# Designing an antibody against an SMI1/KNR4 family protein

The target is an SMI1/KNR4 family protein from Bacillales, or possibly one domain of it.

Target sequence: MSWSNYERALILLEQNKEECDFVGERSELLIDKAEKELGIKFSKMYRHFLNSFGAGNFGSQEIYGVLQDDFENSSVPDAIWYTLTERKETGLPDKFLII

The binder is an antibody Fv, made of heavy and light variable domains.

Starting design: VH: EVQLVESGGGLVQPGGSLRLSCAASGFTFSKYAMNWVRQAPGKGLEWVGEIETEKYDSTTHYAESVKGRFTISRDDSKNSLYLQMNSLKTEDTAVYYCAREINVDDVLNGTLTEESPWGQGTTVTVSS VL: DIVMTQTPLSLSVTPGQPASISCKSSQSVLFFGVLSLLNWVLQKPGQSPQRLIYEGSNRFSGVPDRFSGSGSGTDFTLKISRVEAEDVGVYYCMQNFDLPTFGQGTKLEIK

The predicted pose of the binder on its target:
Amino acid sequence: MSWSNYERALILLEQNKEECDFVGERSELLIDKAEKELGIKFSKMYRHFLNSFGAGNFGSQEIYGVLQDDFENSSVPDAIWYTLTERKETGLPDKFLII
Amino acid sequence: EVQLVESGGGLVQPGGSLRLSCAASGFTFSKYAMNWVRQAPGKGLEWVGEIETEKYDSTTHYAESVKGRFTISRDDSKNSLYLQMNSLKTEDTAVYYCAREINVDDVLNGTLTEESPWGQGTTVTVSS
Amino acid sequence: DIVMTQTPLSLSVTPGQPASISCKSSQSVLFFGVLSLLNWVLQKPGQSPQRLIYEGSNRFSGVPDRFSGSGSGTDFTLKISRVEAEDVGVYYCMQNFDLPTFGQGTKLEIK
């Protein structure tokens, strides 16, 4: 919701680096491709997360993001793959993103 | 000592306007996002809206109940927060508090304190 | 909007005894999987609100350690290990995951 809360979350992740397992930076081009694939506009805050961390885990908690550009053959915790799979299997409306 | 002092409350008729002020002292005002919270007589607390720091373009957000009628602004050179209230309704009757948000630098530096970031409140009564 | 539900709405406690207040949110307030955006606020009779707990379990400096917050996701608890006369007032939980919303409040009285 707010940038202040996001900044607080980043501090918590930095203070607990040993529990973090992220794939790392995603390019703006890959993020744009992900938006087009879903037909959804990502928030500036979520784009910052994707650009900086990609996707991964904090402890046992999965944090969904973007792994690769082959969205249909991706896996947990790829949000694009998961959202597309839910659209097919449950009829999830096209306006929703699962993260 | 952190202090927030609200002023500008009073009696106003429905459809009227009122401007509240919050004077800040004892901290670097420009580094903090600020909030307005209200409490109707005998009721609980209700968030009214927020304003971010200039770093985040002083972006504002509002509760649905006040959106389009209330405007939050700040003047960092005067250490002051404002709430412009237009098209007032009887349900806007409340004590209005200003409040400081947690600053990430205070968390990093270990300077976050219990010192109440809430003011003493100013009373707005909307009545015919 | 995220609805915050507190139980009980009123609590009468013998001095020196523990007290516990529950707060449930209509959806998770766990931000980016790492940050519980849940706060506890006390309003003593005739006073402005004061902050007790932020981010689920962190006490503001100067808040007595008899106050503790716990929980995650949607279920949160404020505990007072030994209630004192100065603890009388109304306790609110508040989420700032989305547009902030408060619970209805829990009035704590001394029996």
């Amino acid at each position: 919701m707010s940038w202040s809360n996001y900044e607080r979350a980043l501090i918590l992740l930095e203070q607990n680096k040993e529990e973090c397992d992220f794939v790392g930076e995603r390019s703006e081009l890959l993020i744009d491709k992900a938006e087009k694939e879903l037909g959804i506009k990502f928030s500036k805050m979520y784009r910052h997360f994707l650009n900086s961390f990609g996707a991964g885990n904090f402890g046992s908690q999965e944090i969904y993001g973007v792994l690769q550009d082959d969205f249909e053959n991706s896996s947990v915790p790829d949000a694009i793959w998961y959202t597309l799979t839910e659209r097919k299997e449950t009829g999830l409306p096209d306006k929703f993103l699962i993260i | 000592e952190v202090q927030l002092v609200e002023s500008g409350g009073g009696l106003v008729q429905p459809g009227g306007s009122l401007r509240l002020s919050c004077a800040a002292s004892g901290f670097t005002f420009s580094k903090y996002a600020m909030n307005w919270v209200r409490q109707a007589p005998g009721k609980g607390l209700e968030w009214v809206g927020e304003i971010e720091t200039e770093k985040y373009d002083s972006t504002t957000h509002y509760a649905e109940s006040v959106k389009g009628r209330f405007t939050i602004s700040r003047d960092d050179s005067k250490n002051s927060l404002y709430l412009q209230m237009n098209s007032l309704k009887t349900e806007d009757t409340a004590v209005y508090y200003c409040a400081r948000e947690i600053n990430v630098d205070d968390v990093l530096n270990g300077t976050l304190t219990e010192e109440s970031p809430w003011g003493q409140g100013t009373t707005v009564t909307v009545s015919s | 909007d995220i609805v915050m539900t507190q139980t009980p709405l009123s609590l009468s406690v013998t001095p020196g005894q523990p007290a516990s207040i529950s707060c449930k949110s209509s959806q998770s307030v766990l931000f980016f999987g790492v940050l519980s955006l849940l706060n506890w606020v006390l309003q003593k009779p005739g006073q402005s609100p004061q902050r007790l707990i932020y981010e689920g379990s962190n006490r503001f400096s100067g808040v007595p350690d008899r106050f503790s917050g716990s929980g995650s996701g949607t279920d949160f608890t404020l505990k007072i290990s030994r209630v004192e006369a100065e603890d009388v007032g109304v306790y609110y939980c508040m989420q700032n995951f989305d547009l902030p919303t408060f619970g209805q409040g829990t009035k704590l009285e001394i029996k």

Numbering runs sequentially along each chain rather than following an antibody convention. The structures and binding changes described here are computed for each variant, not measured.

The site centres on the target's helix from W3 to L13, together with M1 and S2 before it and K44, F49, F58, Q61 and I63 nearby. At the start, heavy CDR-H2 meets target W3 and E7, while CDR-H3 reaches S4, E7, R8 and I11. Light CDR-L1 covers a largely hydrophobic patch around target A9, CDR-L2 pairs with R8, and CDR-L3 hydrogen-bonds to N5.

## Round 1: CDR-H2 and CDR-L1

Incorporating heavy Y56->R + light F32->Y + light L35->W + light L37->N is predicted to reduce affinity sharply.

In the starting design, heavy Y56 rests against target W3 and hydrogen-bonds to E7. Light F32 contacts target Y6 and F49, light L35 covers R8 and A9, and light L37 meets N5. The variant cannot be placed reliably, so its contacts are unknown. Added bulk and polarity may disrupt the fit, but no single substitution can be blamed. The start remains the running best.

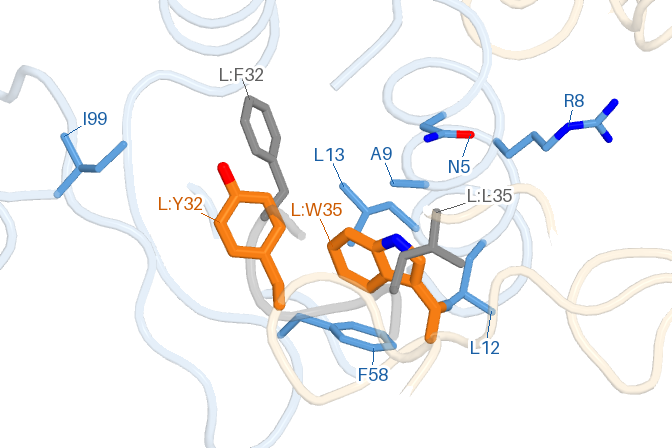
Light L35->W and F32->Y near target R8, A9, L12 and L13, with old side chains gray, new ones orange and target residues blue. Only one of the repeated predictions is pictured each time, with dashes for its possible hydrogen bonds; only those that persist from model to model count as bonds in the text.

## Round 2: Heavy 56 and 107

Our model estimates that heavy Y56->H + heavy V107->I boosts binding.

In CDR-H2, the smaller histidine ring keeps the packing against target W3 and the hydrogen bond to E7, though it no longer packs against E7. In CDR-H3, isoleucine lies against target R8 as valine did, perhaps covering more of its aliphatic stem. Elsewhere, heavy E52 gains contact with target W3, heavy E101 gains a hydrogen bond to S2, and heavy K55 loses its salt bridge to E7. Both substitutions enter the running best, with their separate shares unknown.

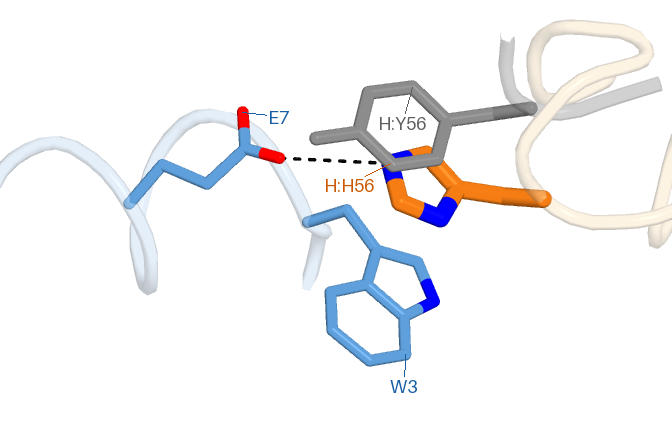
Heavy Y56->H beside target W3 and E7.

## Round 3: Heavy 56 and 107 again

Introduced into this binder, heavy H56->R + heavy I107->Q is a predicted setback for binding.

Arginine still meets target W3 and turns the hydrogen bond with E7 into a salt bridge. Glutamine, however, gives up isoleucine's contact with target R8. Heavy V104 also leaves R8, and light F32 leaves target I63. The new charge pair plausibly fails to repay the lost packing, and neither substitution is kept.

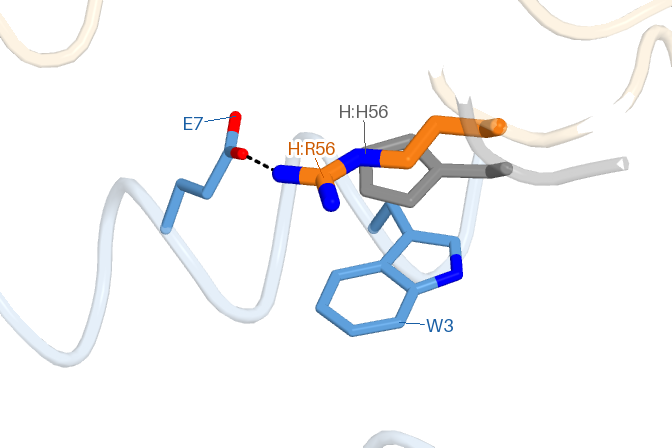
Heavy H56->R beside target W3 and E7.

## Round 4: CDR-H2, CDR-H3 and CDR-L3

Incorporating heavy K55->A + heavy I102->V + light N96->D + light F97->L is expected to boost affinity.

Heavy K55 by now only grazes target E7, so little is sacrificed when alanine makes no lasting contact. Heavy V102 preserves the backbone hydrogen bond to target S4. Light D96 keeps its backbone bond to target N5 and adds another hydrogen bond, as suits a carboxylate near an amide. Light L97 settles against target M1, which phenylalanine hardly reached. The CDR-L3 gains may explain the result, though neither is tested alone. All four substitutions carry forward.

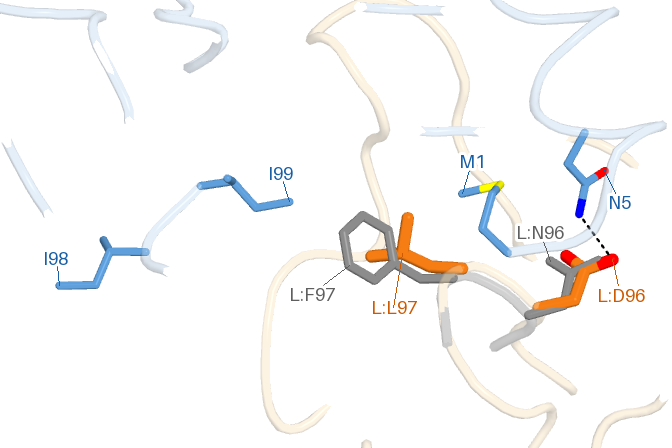
Light N96->D and F97->L near target M1 and N5.

## Round 5: Light 33

Our model estimates that light G33->N diminishes binding.

This CDR-L1 glycine only brushes target F58 and Q61. Asparagine packs against Q61 and hydrogen-bonds to the target backbone at E62, while light F31 gains contact with N5. Yet the hydrogen bond from heavy H56 to target E7 disappears, as do light D96's added bond to N5 and light L37's contact with M1. A side chain here seems to buy local contacts by shifting the wider interface. Glycine stays.

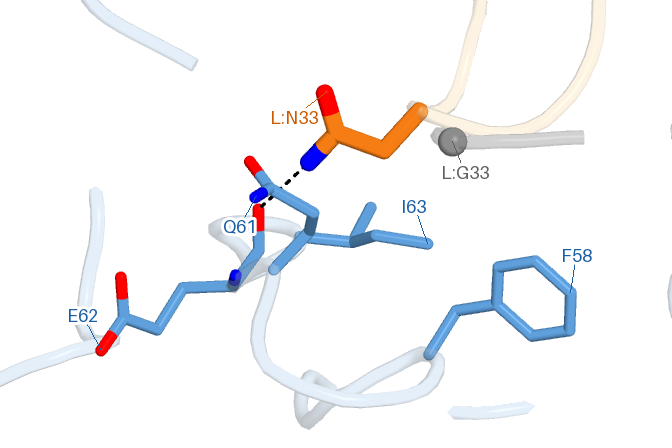
Light G33->N near target F58, Q61, E62 and I63.

## Round 6: Light 35

Introduced into this binder, light L35->M is computed to be roughly neutral for binding.

Leucine in CDR-L1 covers target R8, A9 and L12. Methionine covers the same residues and also reaches N5. Either medium-sized hydrophobic side chain appears adequate, and the running best keeps leucine.

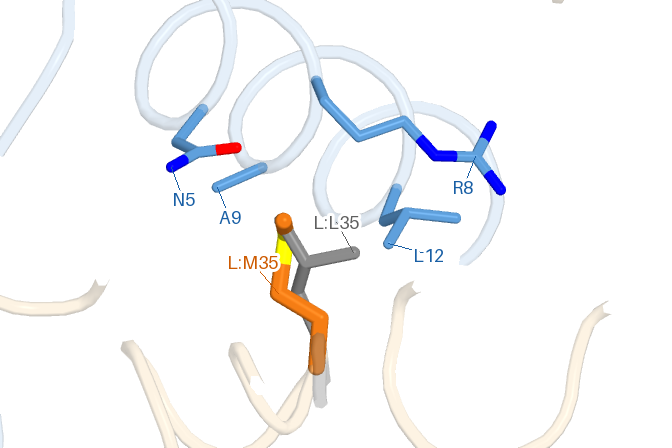
Light L35->M beside target N5, R8, A9 and L12.

## Round 7: Heavy 52 and 56

Incorporating heavy E52->N + heavy H56->F is predicted to reduce affinity greatly.

Both original residues lie against target W3. Heavy E52 also hydrogen-bonds to the W3 backbone, and heavy H56 to target E7. No dependable complex emerges for the variant. Asparagine may be too short to replace glutamate, and the phenylalanine ring cannot supply histidine's hydrogen bond. The pair is dropped.

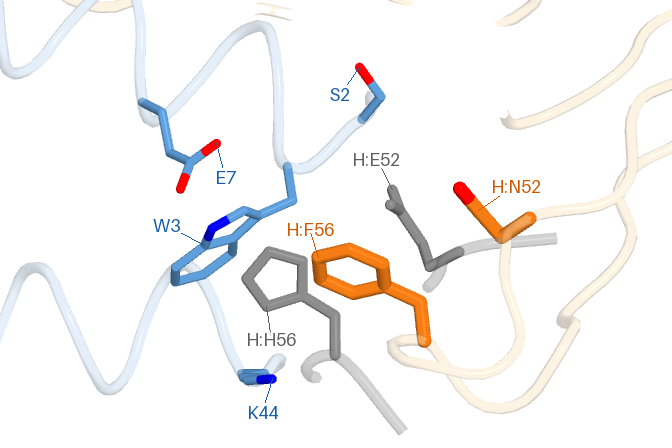
Heavy H56->F and E52->N near target S2, W3, E7 and K44.

## Round 8: CDR-H2, CDR-H3 and CDR-L1

Our model estimates that heavy H56->A + heavy I107->R + light F32->T + light V34->F severely diminishes binding.

The variant's placement is uncertain, so we can reason only from the old contacts. Alanine removes the ring that meets target W3 and E7, and arginine puts positive charge where isoleucine touched R8. Threonine is unlikely to span target Y6, L13, F49 and I63 as light F32 does. Phenylalanine may crowd valine's place among target A9, L12 and F58. Any of these could contribute, and none is kept.

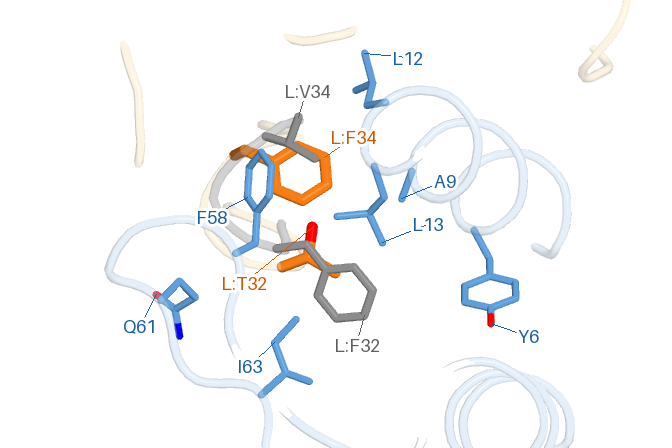
Light V34->F and F32->T near target Y6, A9, L12, L13, F58 and I63.

## Round 9: Heavy 104 and light 55

Introduced into this binder, heavy V104->E + light E55->Q is a large predicted setback.

Heavy V104 rests on target E7 and R8, while light E55 in CDR-L2 forms a salt bridge with R8. The variant yields no trustworthy arrangement. A plausible reading is that it removes a well-placed negative charge and adds one that target E7 repels. The running best is unchanged.

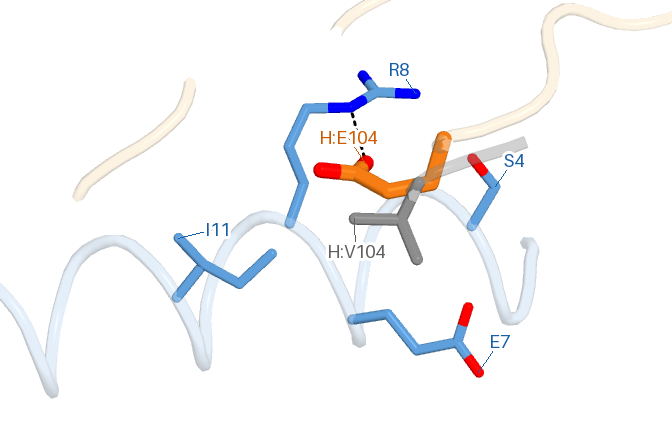
Heavy V104->E near target S4, E7, R8 and I11.

## Round 10: Light 33 again

Incorporating light G33->K is expected to reduce affinity steeply.

Unlike glycine, lysine hydrogen-bonds to the target backbone at E62 and lies against I63. Heavy V104 gains contact with target I11, and light F31 with N5. However, light L35 loses target L12, light L37 loses M1, and light D96 again loses its added bond to N5. Together with round 5, this suggests that the loop needs glycine's small size or backbone freedom, and glycine is retained.

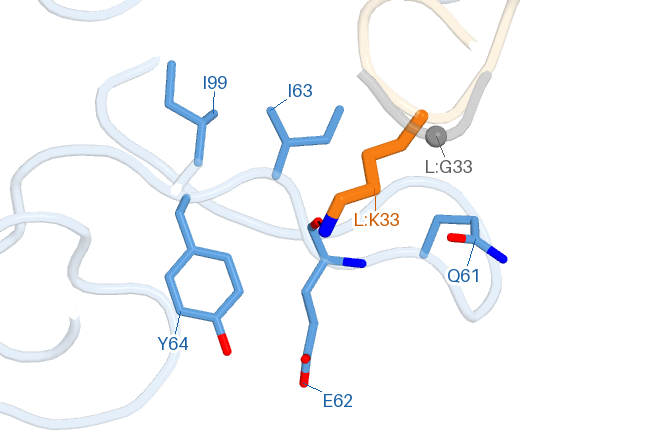
Light G33->K near target Q61, E62 and I63, with the old binder laid onto the new pose.

## Round 11: Heavy 56 and light 97

Our model estimates that heavy H56->F + light L97->I diminishes binding.

Phenylalanine keeps the contact with target W3 but forfeits the hydrogen bond to E7. Isoleucine, branched closer to the backbone than leucine, scarcely reaches target M1. Light L37 also loses M1, while light F31 gains N5. Either substitution could account for the decline, and both are discarded.

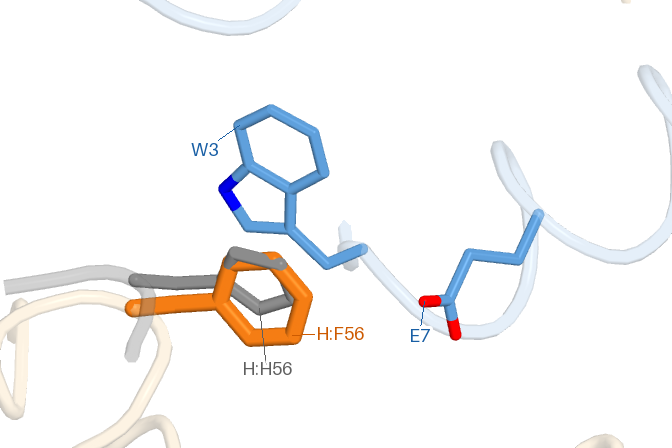
Heavy H56->F beside target W3 and E7.

## Round 12: CDR-L2 and CDR-L3

Introduced into this binder, light E55->Y + light D96->L + light L97->F + light D98->L is a modelled setback for binding.

Tyrosine contacts target R8 and hydrogen-bonds to N5, but cannot keep glutamate's salt bridge. Light L96 loses aspartate's hydrogen bonds to target N5, and light F97 only skims M1, where leucine was packed. Light 98 stays marginal to M1 either way. The lost polar pairings are a likely cost, and the running best stands.

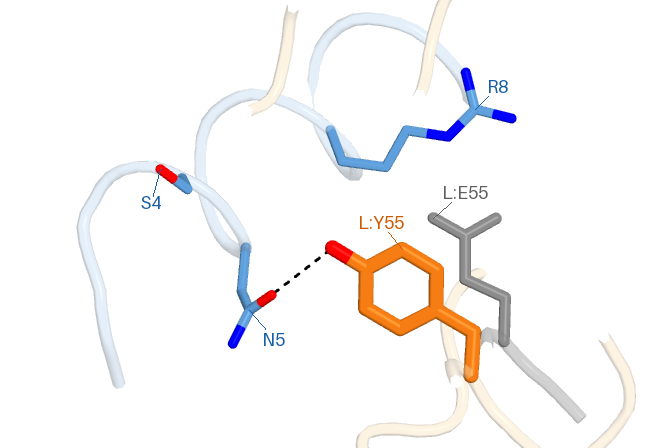
Light E55->Y near target S4, N5 and R8.

## Round 13: Light 31

Incorporating light F31->L is predicted to boost affinity.

Phenylalanine in CDR-L1 touches target M1, Y6 and A9, whereas leucine keeps only M1 and A9. Neighbouring light F32 now reaches target A9, and light L37 loses M1. The contacts alone do not explain the gain, although the smaller side chain may let the loop sit more comfortably. This substitution joins the running best.

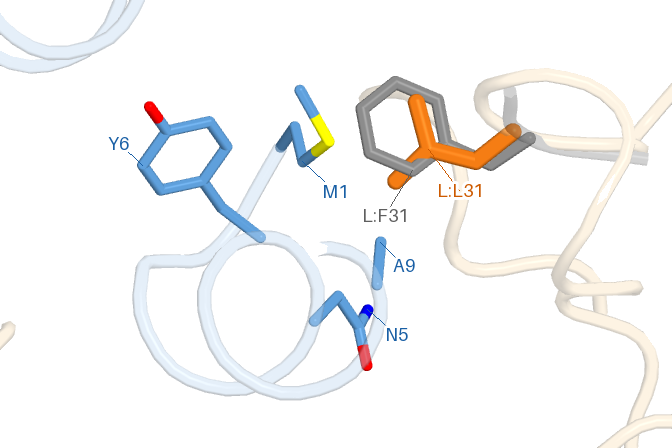
Light F31->L near target M1, N5, Y6 and A9.

## Round 14: CDR-H3 and CDR-L1

Our model estimates that heavy E101->D + heavy V102->I + light L31->G + light L37->F greatly diminishes binding.

The shorter aspartate loses the hydrogen bond to target S2, and glycine gives up leucine's packing against M1 and A9. Heavy I102 keeps the backbone bond to target S4, and light F37 still meets N5. Elsewhere, light F32 trades target L13 for M1, and heavy V104 gains I11. The shortened side chains are the likeliest causes, though neither is isolated. Nothing carries forward.

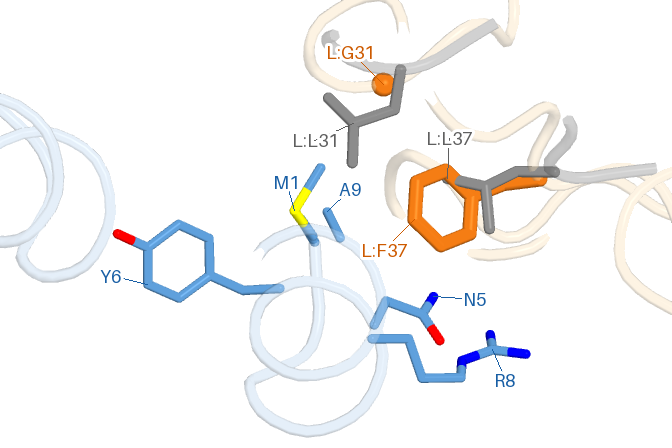
Light L31->G and L37->F near target M1, N5, Y6, R8 and A9.

## Round 15: Heavy 102 and 108

Introduced into this binder, heavy V102->T + heavy L108->K is predicted to be about neutral.

Threonine retains the bond to target S4, as expected of a backbone interaction. Lysine abandons leucine's contact with target I11, but heavy V104, in the same CDR-H3 loop, picks up I11 and may compensate. The running best does not change.

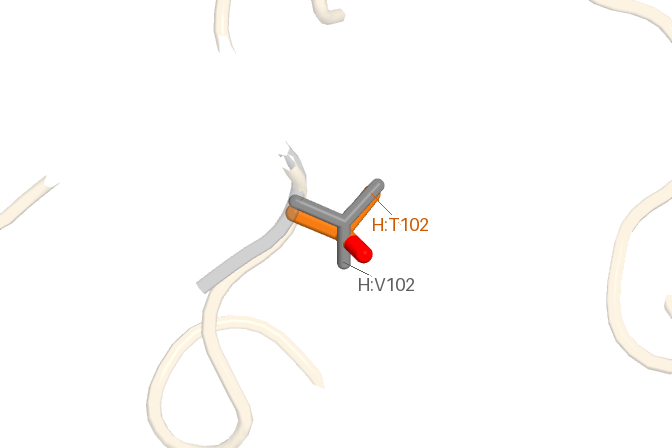
Heavy V102->T, with no target residue close enough to be drawn.

## The overall best and what the predictions favor

The overall best comes from round 13 and carries heavy K55->A + Y56->H + I102->V + V107->I and light F31->L + N96->D + F97->L. It is predicted to bind far better than the start, with moderate confidence in its interface.

Final design: VH: EVQLVESGGGLVQPGGSLRLSCAASGFTFSKYAMNWVRQAPGKGLEWVGEIETEAHDSTTHYAESVKGRFTISRDDSKNSLYLQMNSLKTEDTAVYYCAREVNVDDILNGTLTEESPWGQGTTVTVSS VL: DIVMTQTPLSLSVTPGQPASISCKSSQSVLLFGVLSLLNWVLQKPGQSPQRLIYEGSNRFSGVPDRFSGSGSGTDFTLKISRVEAEDVGVYYCMQDLDLPTFGQGTKLEIK

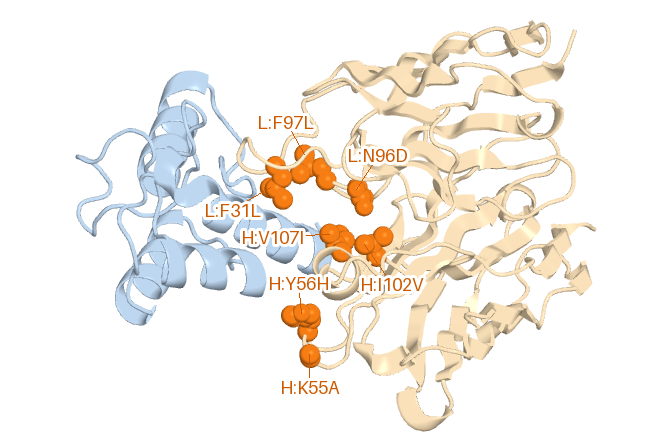
The final complex, with the target pale blue, the binder pale orange and side chains that differ from the start as orange spheres.

On the target's hydrophobic patch, the predictions favor leucine over phenylalanine at light 31, glycine at light 33, and leucine or methionine at light 35. These preferences rest on single substitutions. The others are less certain because they come from grouped changes, including aromatic light F32 and compact light V34 on the same patch.

Around target R8, the favored designs combine acidic light E55 with aliphatic heavy V104 and I107. Near the start of the helix, heavy E101 hydrogen-bonds to target S2, heavy E52 to the W3 backbone, and light D96 to N5, which light L37 also covers. Heavy 102 bonds to target S4 through its backbone with each side chain tried. Heavy H56 lays a small polar ring against target W3, although its bond to E7 is absent from the final complex, where heavy D57 pairs with target K44.

The predictions argue against adding a side chain at light 33, disturbing the charges around target R8, and shortening the acidic residues that reach S2 and W3. They also warn that a new local contact can come at the expense of contacts across the interface.